# A nanobody interface on a DJ-1/PfpI family protein

The target is a DJ-1/PfpI family protein from Paenibacillus odorifer, and the sequence shown may be a single domain of it. The site consists of a beta strand, the helices on either side and the connecting loops.

Target sequence: MRKEVLMFLSNGYADWESGYISAELNKPESEYKVSTVALTSDNVKSMGGFTVVPDYTIDSLPAQYEMLILIGGTGWKDNSAITPVIEKCLQESVPIAAICDATTFFG

Starting nanobody (VHH): QVQLVESGGGLVQAGGSLRLSCAVSGRIDGDYMLGWFRQAPGKEREFVATIGWSSGRTLYADSVKGRFTISRDTAKNMVFLQMNSLKIEDTALYYCAVMLFKPPDPNIIVITEYYWGQGTQVTVSS

In silico complex, binder last:
């Protein structure tokens, strides 16, 4: 059974940050799979103009996952609703990665 | 390797104040966050506050905003939690934690190592 990694995407997310990671982890030989998370069930538009249908919302996350990846992008301060998910990861010692604009959440 | 020792807990009446301290010892390479978490009996561990060691940037749980203040003393390797206007629901075992950033890169933060203290009890009475 493949280990699930959650990738958080918001409107204006940086395509170049998400694409390499998800392509690498979703390879057939990988023990991981990447699922997308958004704040709501609405489609998410990338900075590059792609539309993504999220696999989960912050209210519908799986019970367990291996890592949370926060993809940067414009307007990252508007993502305050992700805070409870991040807090739960910290509480449960779940690995977190944050890239570029998303690092501003941690300082 | 990394050791965390909390102190400053105790019994206090509702509306009162307490200051928790956490002494951090051992070698830590790179940057990190320090945080306070709490656990009431029969409940899951709950996030309270964090502070970035280098940046000083803080984050607070909504339930404590305006009442609690996290701070650090970088010279003494200590982190503090000033708790004011205490409520009965603040009763819990309070843990200090270190969340290590790897690798050290200004554009990437990866948290994979968590270190926890043993906790200090805070009891708020009516």
């Amino acid at each position: 059974m493949r280990k699930e990694v959650l990738m958080f995407l918001s409107n204006g997310y940086a395509d170049w940050e998400s694409g390499y990671i998800s392509a690498e982890l979703n390879k057939p030989e990988s023990e991981y799979k990447v699922s997308t998370v958004a704040l709501t069930s609405d489609n998410v538009k990338s900075m590059g103009g792609f539309t993504v249908v999220p696999d989960y919302t912050i209210d519908s996350l799986p019970a367990q996952y291996e890592m949370l990846i926060l993809i940067g992008g414009t307007g990252w301060k508007d993502n305050s609703a992700i805070t409870p998910v991040i807090e739960k990861c910290l509480q449960e010692s779940v690995p977190i990665a944050a890239i570029c604009d998303a690092t501003t959440f941690f300082g | 390797q990394v050791q965390l020792v909390e102190s400053g807990g105790g019994l206090v009446q509702a509306g009162g104040s307490l200051r928790l301290s956490c002494a951090v010892s051992g070698r830590i390479d790179g940057d990190y966050m320090l945080g306070w978490f709490r656990q009431a009996p029969g409940k899951e561990r709950e996030f309270v506050a964090t502070i970035g060691w280098s940046s000083g940037r803080t984050l607070y749980a909504d339930s404590v905003k305006g009442r609690f203040t996290i701070s650090r003393d970088t010279a003494k390797n200590m982190v503090f939690l000033q708790m004011n206007s205490l409520k009965i629901e603040d009763t819990a075992l309070y843990y200090c934690a270190v969340m290590l950033f790897k690798p050290p890169d200004p554009n990437i933060i990866v948290i994979t190592e968590y270190y926890w203290g043993q906790g200090t009890q805070v009891t708020v009475s009516s």

Every structure and binding outcome here comes from computation, not experiment. Residues are numbered sequentially along each chain, without an antibody scheme. Each trial is compared with the parent sequence, the best design at that point.

In the starting model, the binder's CDR3 runs alongside the target strand. Binder N107, I109 and I111 form backbone hydrogen bonds with target C100, A98 and I96, respectively. Binder framework residues F37 and F47 cover the target helix around L90 and Q91, while CDR2 meets the end of the target chain, from T104 to G107.

## CDR2 and the CDR3 strand

Trial 1 makes the mutation G52V in CDR2, and predicted affinity rises. Glycine has no lasting contact with the target, whereas valine just reaches target F106. Elsewhere, binder F47 loses its packing against target Q91, and binder S55 leaves target G107. So light a new contact hardly explains the gain, though a branched side chain may also steady the loop. G52V enters the parent sequence.

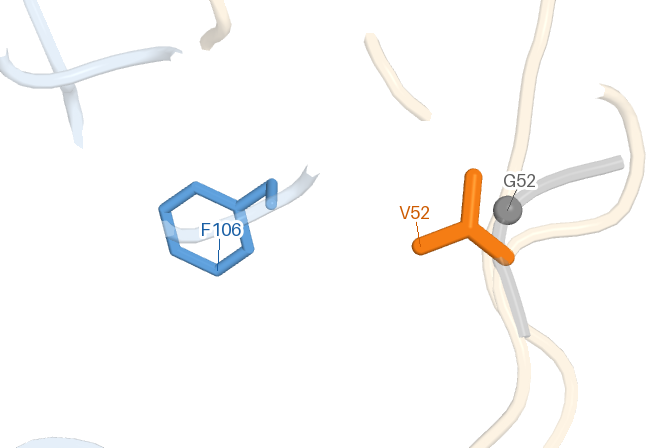
G52V beside target F106, with the old residue in gray, the new side chain in orange and the target in blue. Throughout, dashed lines are the polar contacts of just the one model drawn; the text counts only contacts that most of the models share.

Trial 2, I109Y in CDR3, is predicted to be harmful. Like isoleucine, tyrosine bonds through its backbone to target A98 and rests against target T103 and F106. Binder F47 regains its packing with target Q91, but binder T112 loses target P95. The larger ring finds no new partner and may shift the strand a little. I109 stays.

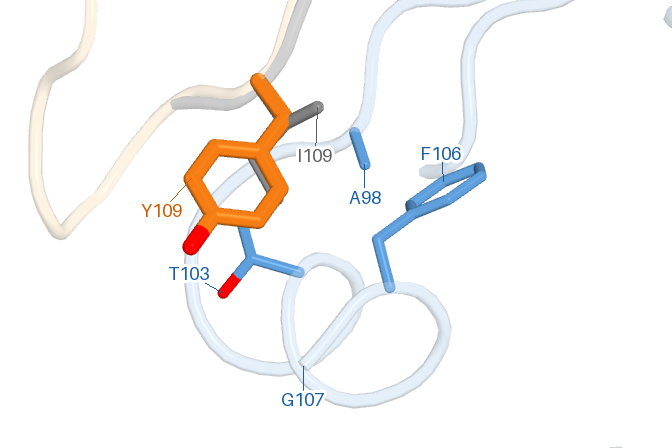
I109Y with target A98, T103, F106 and G107.

Trial 3 tests Y114W near the end of CDR3, and predicted affinity falls sharply. The parent's tyrosine lies against target L90, S93 and V94 and hydrogen bonds to the V94 backbone. The variant cannot be placed on the target with confidence, so its contacts are unknown. Tryptophan's double ring is plausibly too large for this corner between helix and strand, and the mutation is dropped.

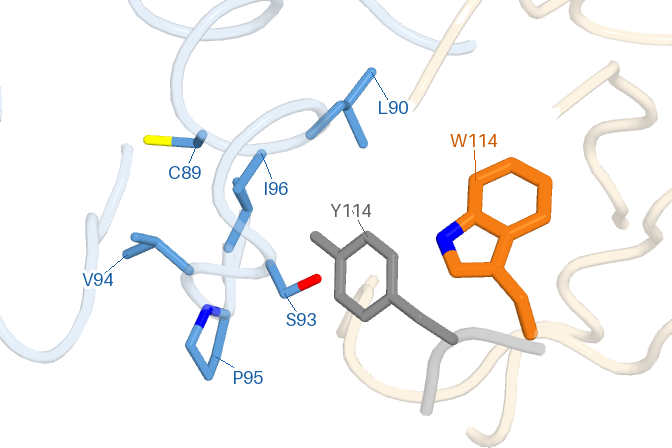
Y114W among target L90, S93, V94 and P95.

In trial 4, the CDR3 mutation I111Y is far inferior by the score. Isoleucine pairs with the backbone of target I96 and sets its side chain against target F106. With tyrosine, no reliable complex emerges. A long ring with a polar tip probably fits poorly in this hydrophobic space, and the parent sequence keeps I111.

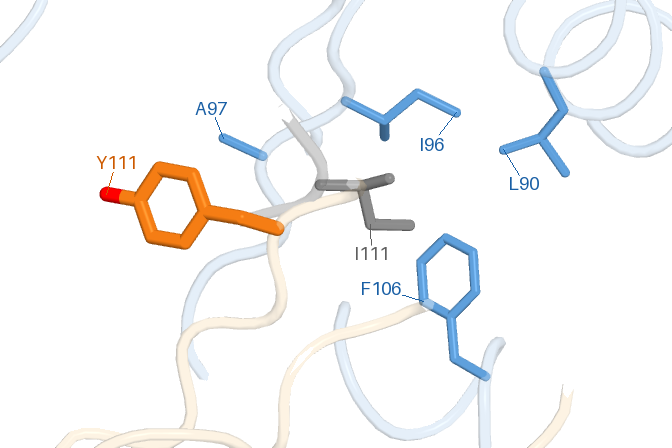
I111Y with target L90, I96, A97 and F106.

Trial 5 introduces N107L, earlier in CDR3, and is predicted to be harmless. Both residues lie against target C100 and form the same backbone hydrogen bond with it. That bond needs no side-chain amide, which may be why a nonpolar residue of similar size serves equally well. With no gain, the mutation is not kept.

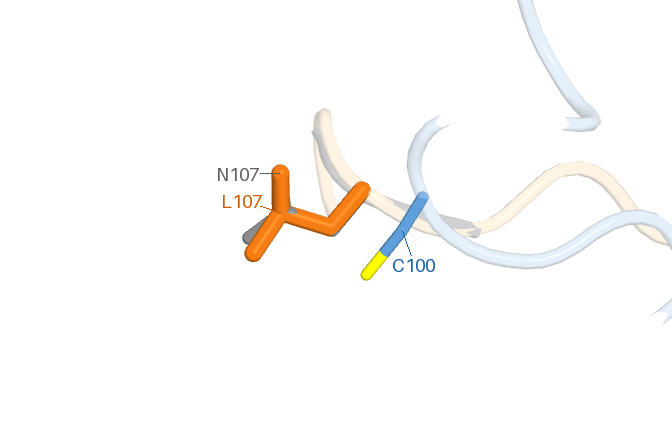
N107L next to target C100.

## CDR1 and the surface around target L90

With L34A in CDR1, trial 6 gives a higher predicted affinity. Neither leucine nor alanine makes steady contact with the target, so the contacts do not explain the result. This position usually points into a nanobody's core, where a smaller residue could let neighboring loops settle differently. L34A joins G52V in the parent sequence.

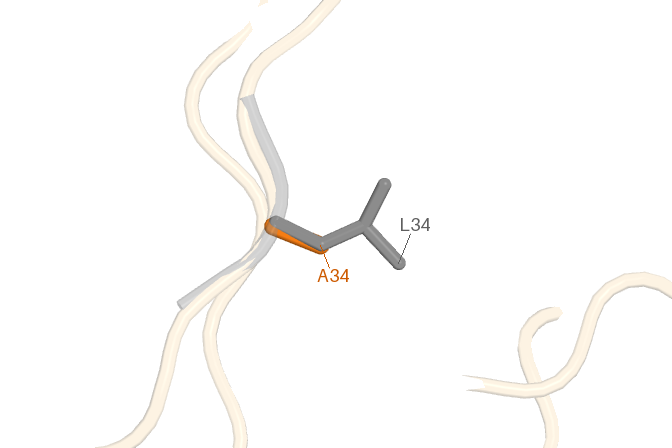
L34A, with no target residue near enough to be drawn.

Trial 7 combines V110P, T112A and Y114F in CDR3, and predicted affinity decreases greatly. In the parent sequence, V110 grazes target I96 and A97, T112 rests on target P95, and Y114 bonds to the backbone of target V94. The variant has no dependable modelled position. Proline could distort the paired strand, alanine offers less surface, and phenylalanine lacks the hydroxyl, but this trial cannot separate their effects. The set is discarded.

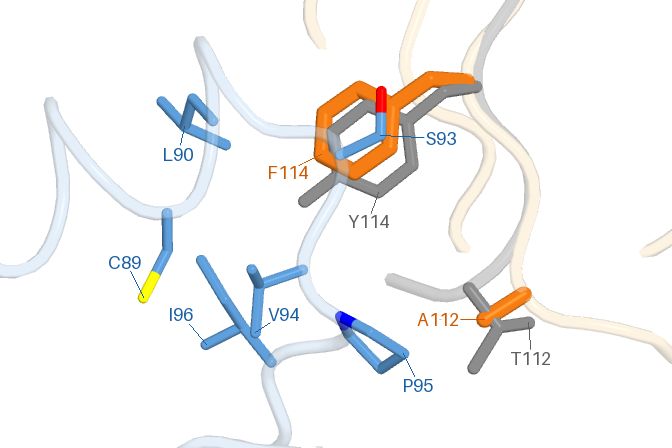
Y114F and T112A, laid onto the earlier design's pose, near target L90, S93, V94 and P95.

Trial 8 places T50N in CDR2 and is predicted to be very harmful. Threonine only brushes target L90, yet the asparagine variant yields no trustworthy complex. That slight contact does not account for so large a loss. One possibility is that a polar amide is poorly accommodated beside the target's leucine, and another is that the binder's own sheet favors a beta-branched residue. T50 remains.

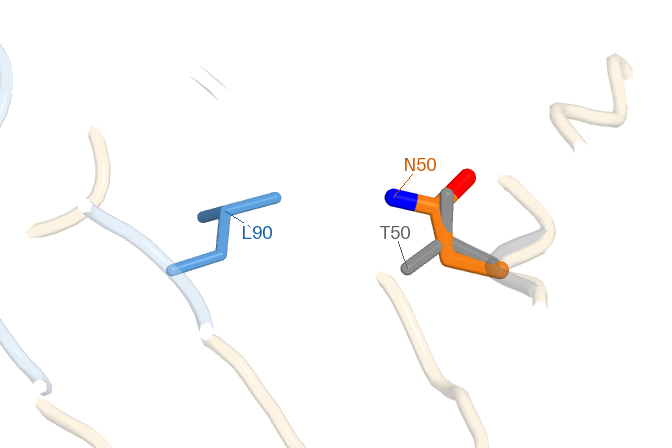
T50N superimposed on the earlier design's pose beside target L90.

## The paired strand and its flanks

Trial 9 joins L59F in CDR2 to I109L and V110A in CDR3, and predicted affinity is much lower. The parent's L59 touches target T83 and F105, while its I109 and V110 lie along the target strand. The variant's placement is too uncertain to read. Both CDR3 mutations remove beta branching, which generally favors an extended backbone, although the added bulk at binder position 59 could also be responsible. None is carried forward.

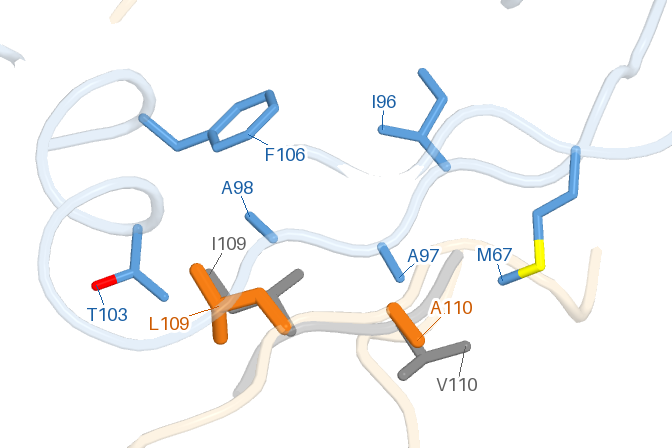
I109L and V110A with target M67, I96, A97, A98, T103 and F106.

For trial 10, the mutations are L59G, N107Q and Y114R, and the result is far inferior by the score. No convincing bound arrangement is found. Glycine removes the side chain that meets target T83 and F105, and arginine puts a charge where an aromatic ring covers target L90. Either seems a likelier cause than glutamine, which could in principle keep the backbone bond to target C100. The parent sequence is unchanged.

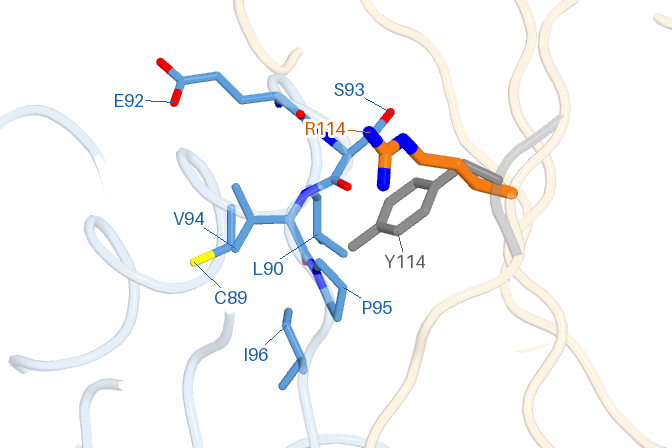
Y114R, overlaid on the earlier design's pose, with target L90, E92, S93, V94 and P95.

Trial 11 changes CDR3 with M99F, I111L and T112I, and predicted affinity falls steeply. Before the change, binder M99 lightly touches target L90, I111 meets target F106, and T112 meets target P95. Afterward, the model cannot settle on a complex. All the replacements are hydrophobic, which suggests that shape matters here as well as nonpolar character. No single mutation can be blamed, and all are dropped.

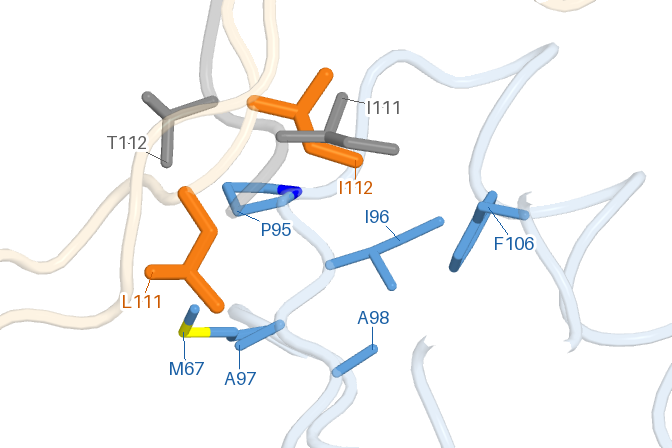
I111L and T112I, set onto the earlier design's pose, near target P95, I96, A97 and F106.

Trial 12 brings together R57L in CDR2 with I109L and Y114R, a set predicted to be strongly harmful. The parent's R57 hydrogen bonds to the backbone of target T104 and lies against target G107. The variant gives no credible geometry for comparison. A leucine side chain cannot donate a hydrogen bond, and the other mutations have each appeared in an unfavorable set, so any of them may contribute. The parent sequence stands.

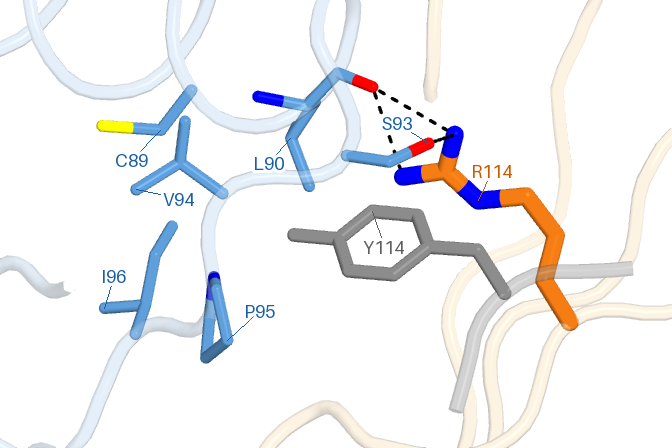
Y114R beside target L90, S93, V94 and P95.

In trial 13, R57K, P103R and Y114F are made together, and predicted affinity increases. Binder K57 hydrogen bonds to the backbones of both target T104 and F105, giving up arginine's contact with target G107. Its amino group may suit the carbonyls exposed at the end of that helix. Binder F114 loses the hydrogen bond to target V94 but still lies against L90, S93 and V94, and now reaches P95.

Binder position 103, in CDR3, has no steady target contact as proline or arginine. Nearby, binder I108 gains target I99, and binder I109 loses target F106. The gain belongs to the set as a whole, but the tyrosine hydroxyl is evidently dispensable in this setting, which points to V110P or T112A as the likelier problem in trial 7. All three mutations enter the parent sequence.

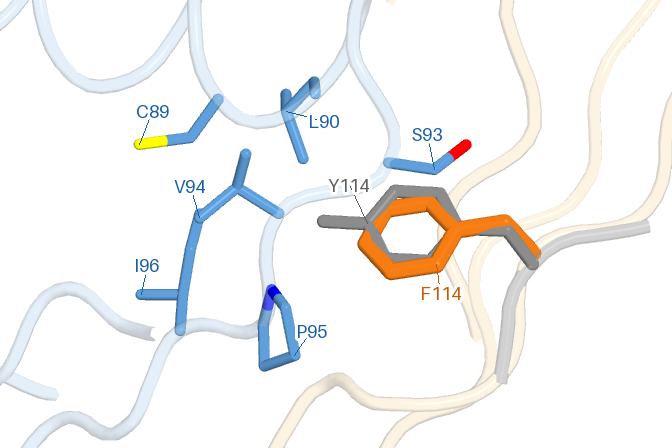
Y114F with target L90, S93, V94 and P95.

Trial 14 applies K57A, I109L and I111F, and predicted affinity is far lower. Binder A57 touches target G107 but loses lysine's hydrogen bonds. The CDR3 backbone pairing survives, with L109 adding contact with target F106 and F111 adding packing against target I96. Binder M99 also settles against target L90.

Elsewhere, binder R45 loses its bond to the backbone of target Q91, F101 leaves target F106, and T112 leaves target P95. The missing lysine bonds may be costly, and the altered strand side chains may displace their neighbors. The set is not adopted.

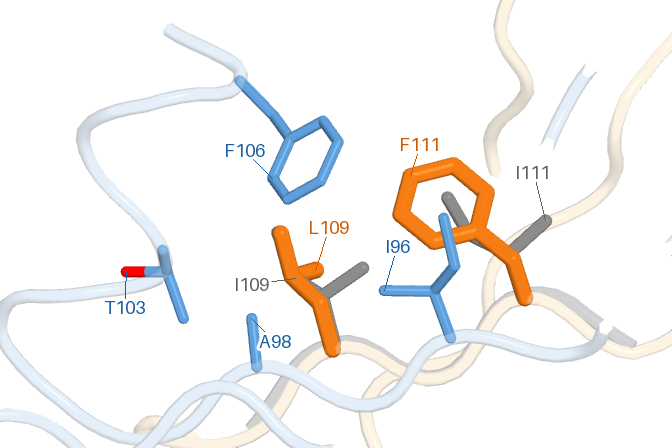
I109L and I111F with target I96, A98, T103 and F106.

## The CDR2 edge

Trial 15 tests L59M, and predicted affinity is about the same. Methionine keeps leucine's contacts with target T83 and F105 and extends to target E87. Either aliphatic side chain appears to cover this patch adequately, and the extra reach brings no clear benefit. The parent sequence retains L59.

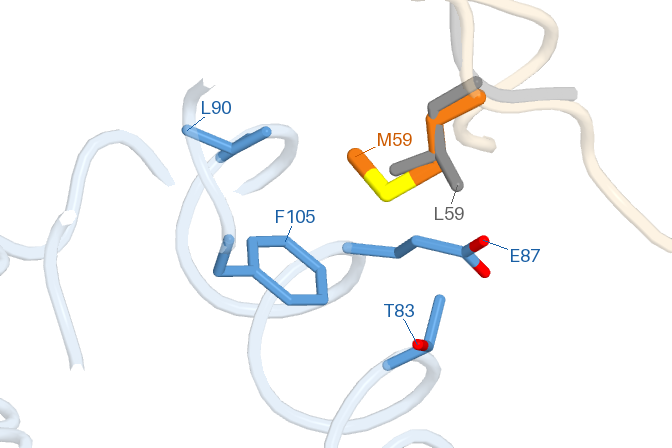
L59M with target T83, E87, L90 and F105.

Trial 16, V52I, is predicted to be harmless, with no clear gain. Isoleucine sits more fully against target F106 than valine does, and binder L59 gains target E87. However, binder M33 loses target L90, and binder T112 loses target P95. These changes may offset one another, and V52 stays.

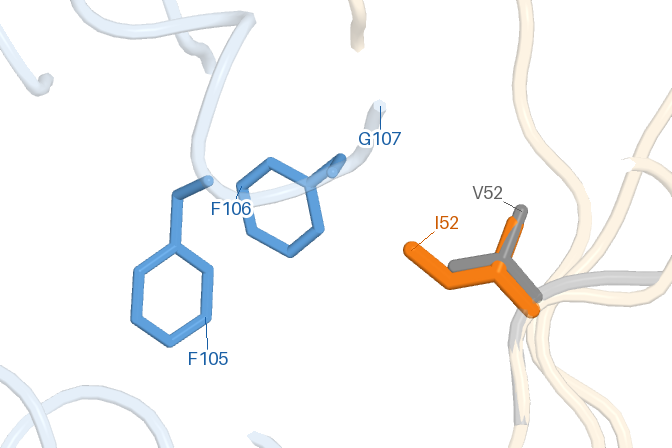
V52I beside target F105, F106 and G107.

## The whole interface

The best design is the one from trial 13, carrying L34A, G52V, R57K, P103R and Y114F. It is far superior to the start by the score, and its interface is modelled with confidence.

Final sequence: QVQLVESGGGLVQAGGSLRLSCAVSGRIDGDYMAGWFRQAPGKEREFVATIVWSSGKTLYADSVKGRFTISRDTAKNMVFLQMNSLKIEDTALYYCAVMLFKRPDPNIIVITEFYWGQGTQVTVSS

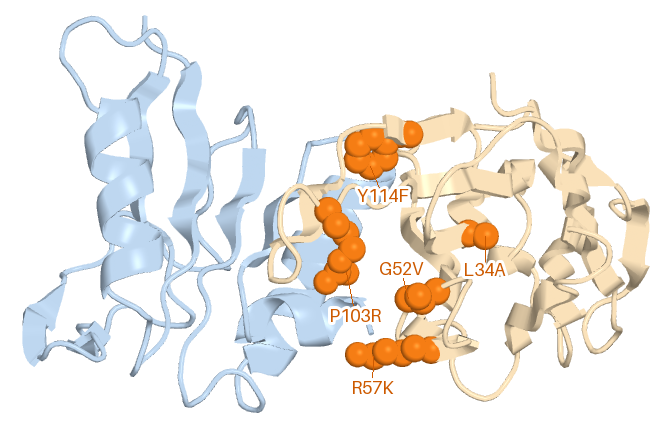
The final complex, with the target in pale blue, the binder in pale orange and side chains that differ from the start as orange spheres.

The predictions favor a binder whose CDR3 backbone pairs with target I96, A98 and C100, with nonpolar side chains covering target L90 and F106. Isoleucine is the preferred residue among those tried at binder positions 109 and 111, while position 107 accepts asparagine or leucine. Position 114 suits a single aromatic ring, with or without a hydroxyl. Binder F37, R45, F47 and W116 hold the region around target Q91, and binder E44 forms a salt bridge with target K88, though these framework positions are untested.

In CDR2, the predictions favor valine or isoleucine at 52, a positively charged hydrogen bond donor at 57, and leucine or methionine at 59. Away from the contact surface, they prefer alanine to leucine at binder position 34. They disfavor tyrosine at 109 or 111, tryptophan at 114 and asparagine at 50. On the weaker evidence of combined mutations, they also argue against arginine at 114 and against losing beta branching along binder positions 109 to 112.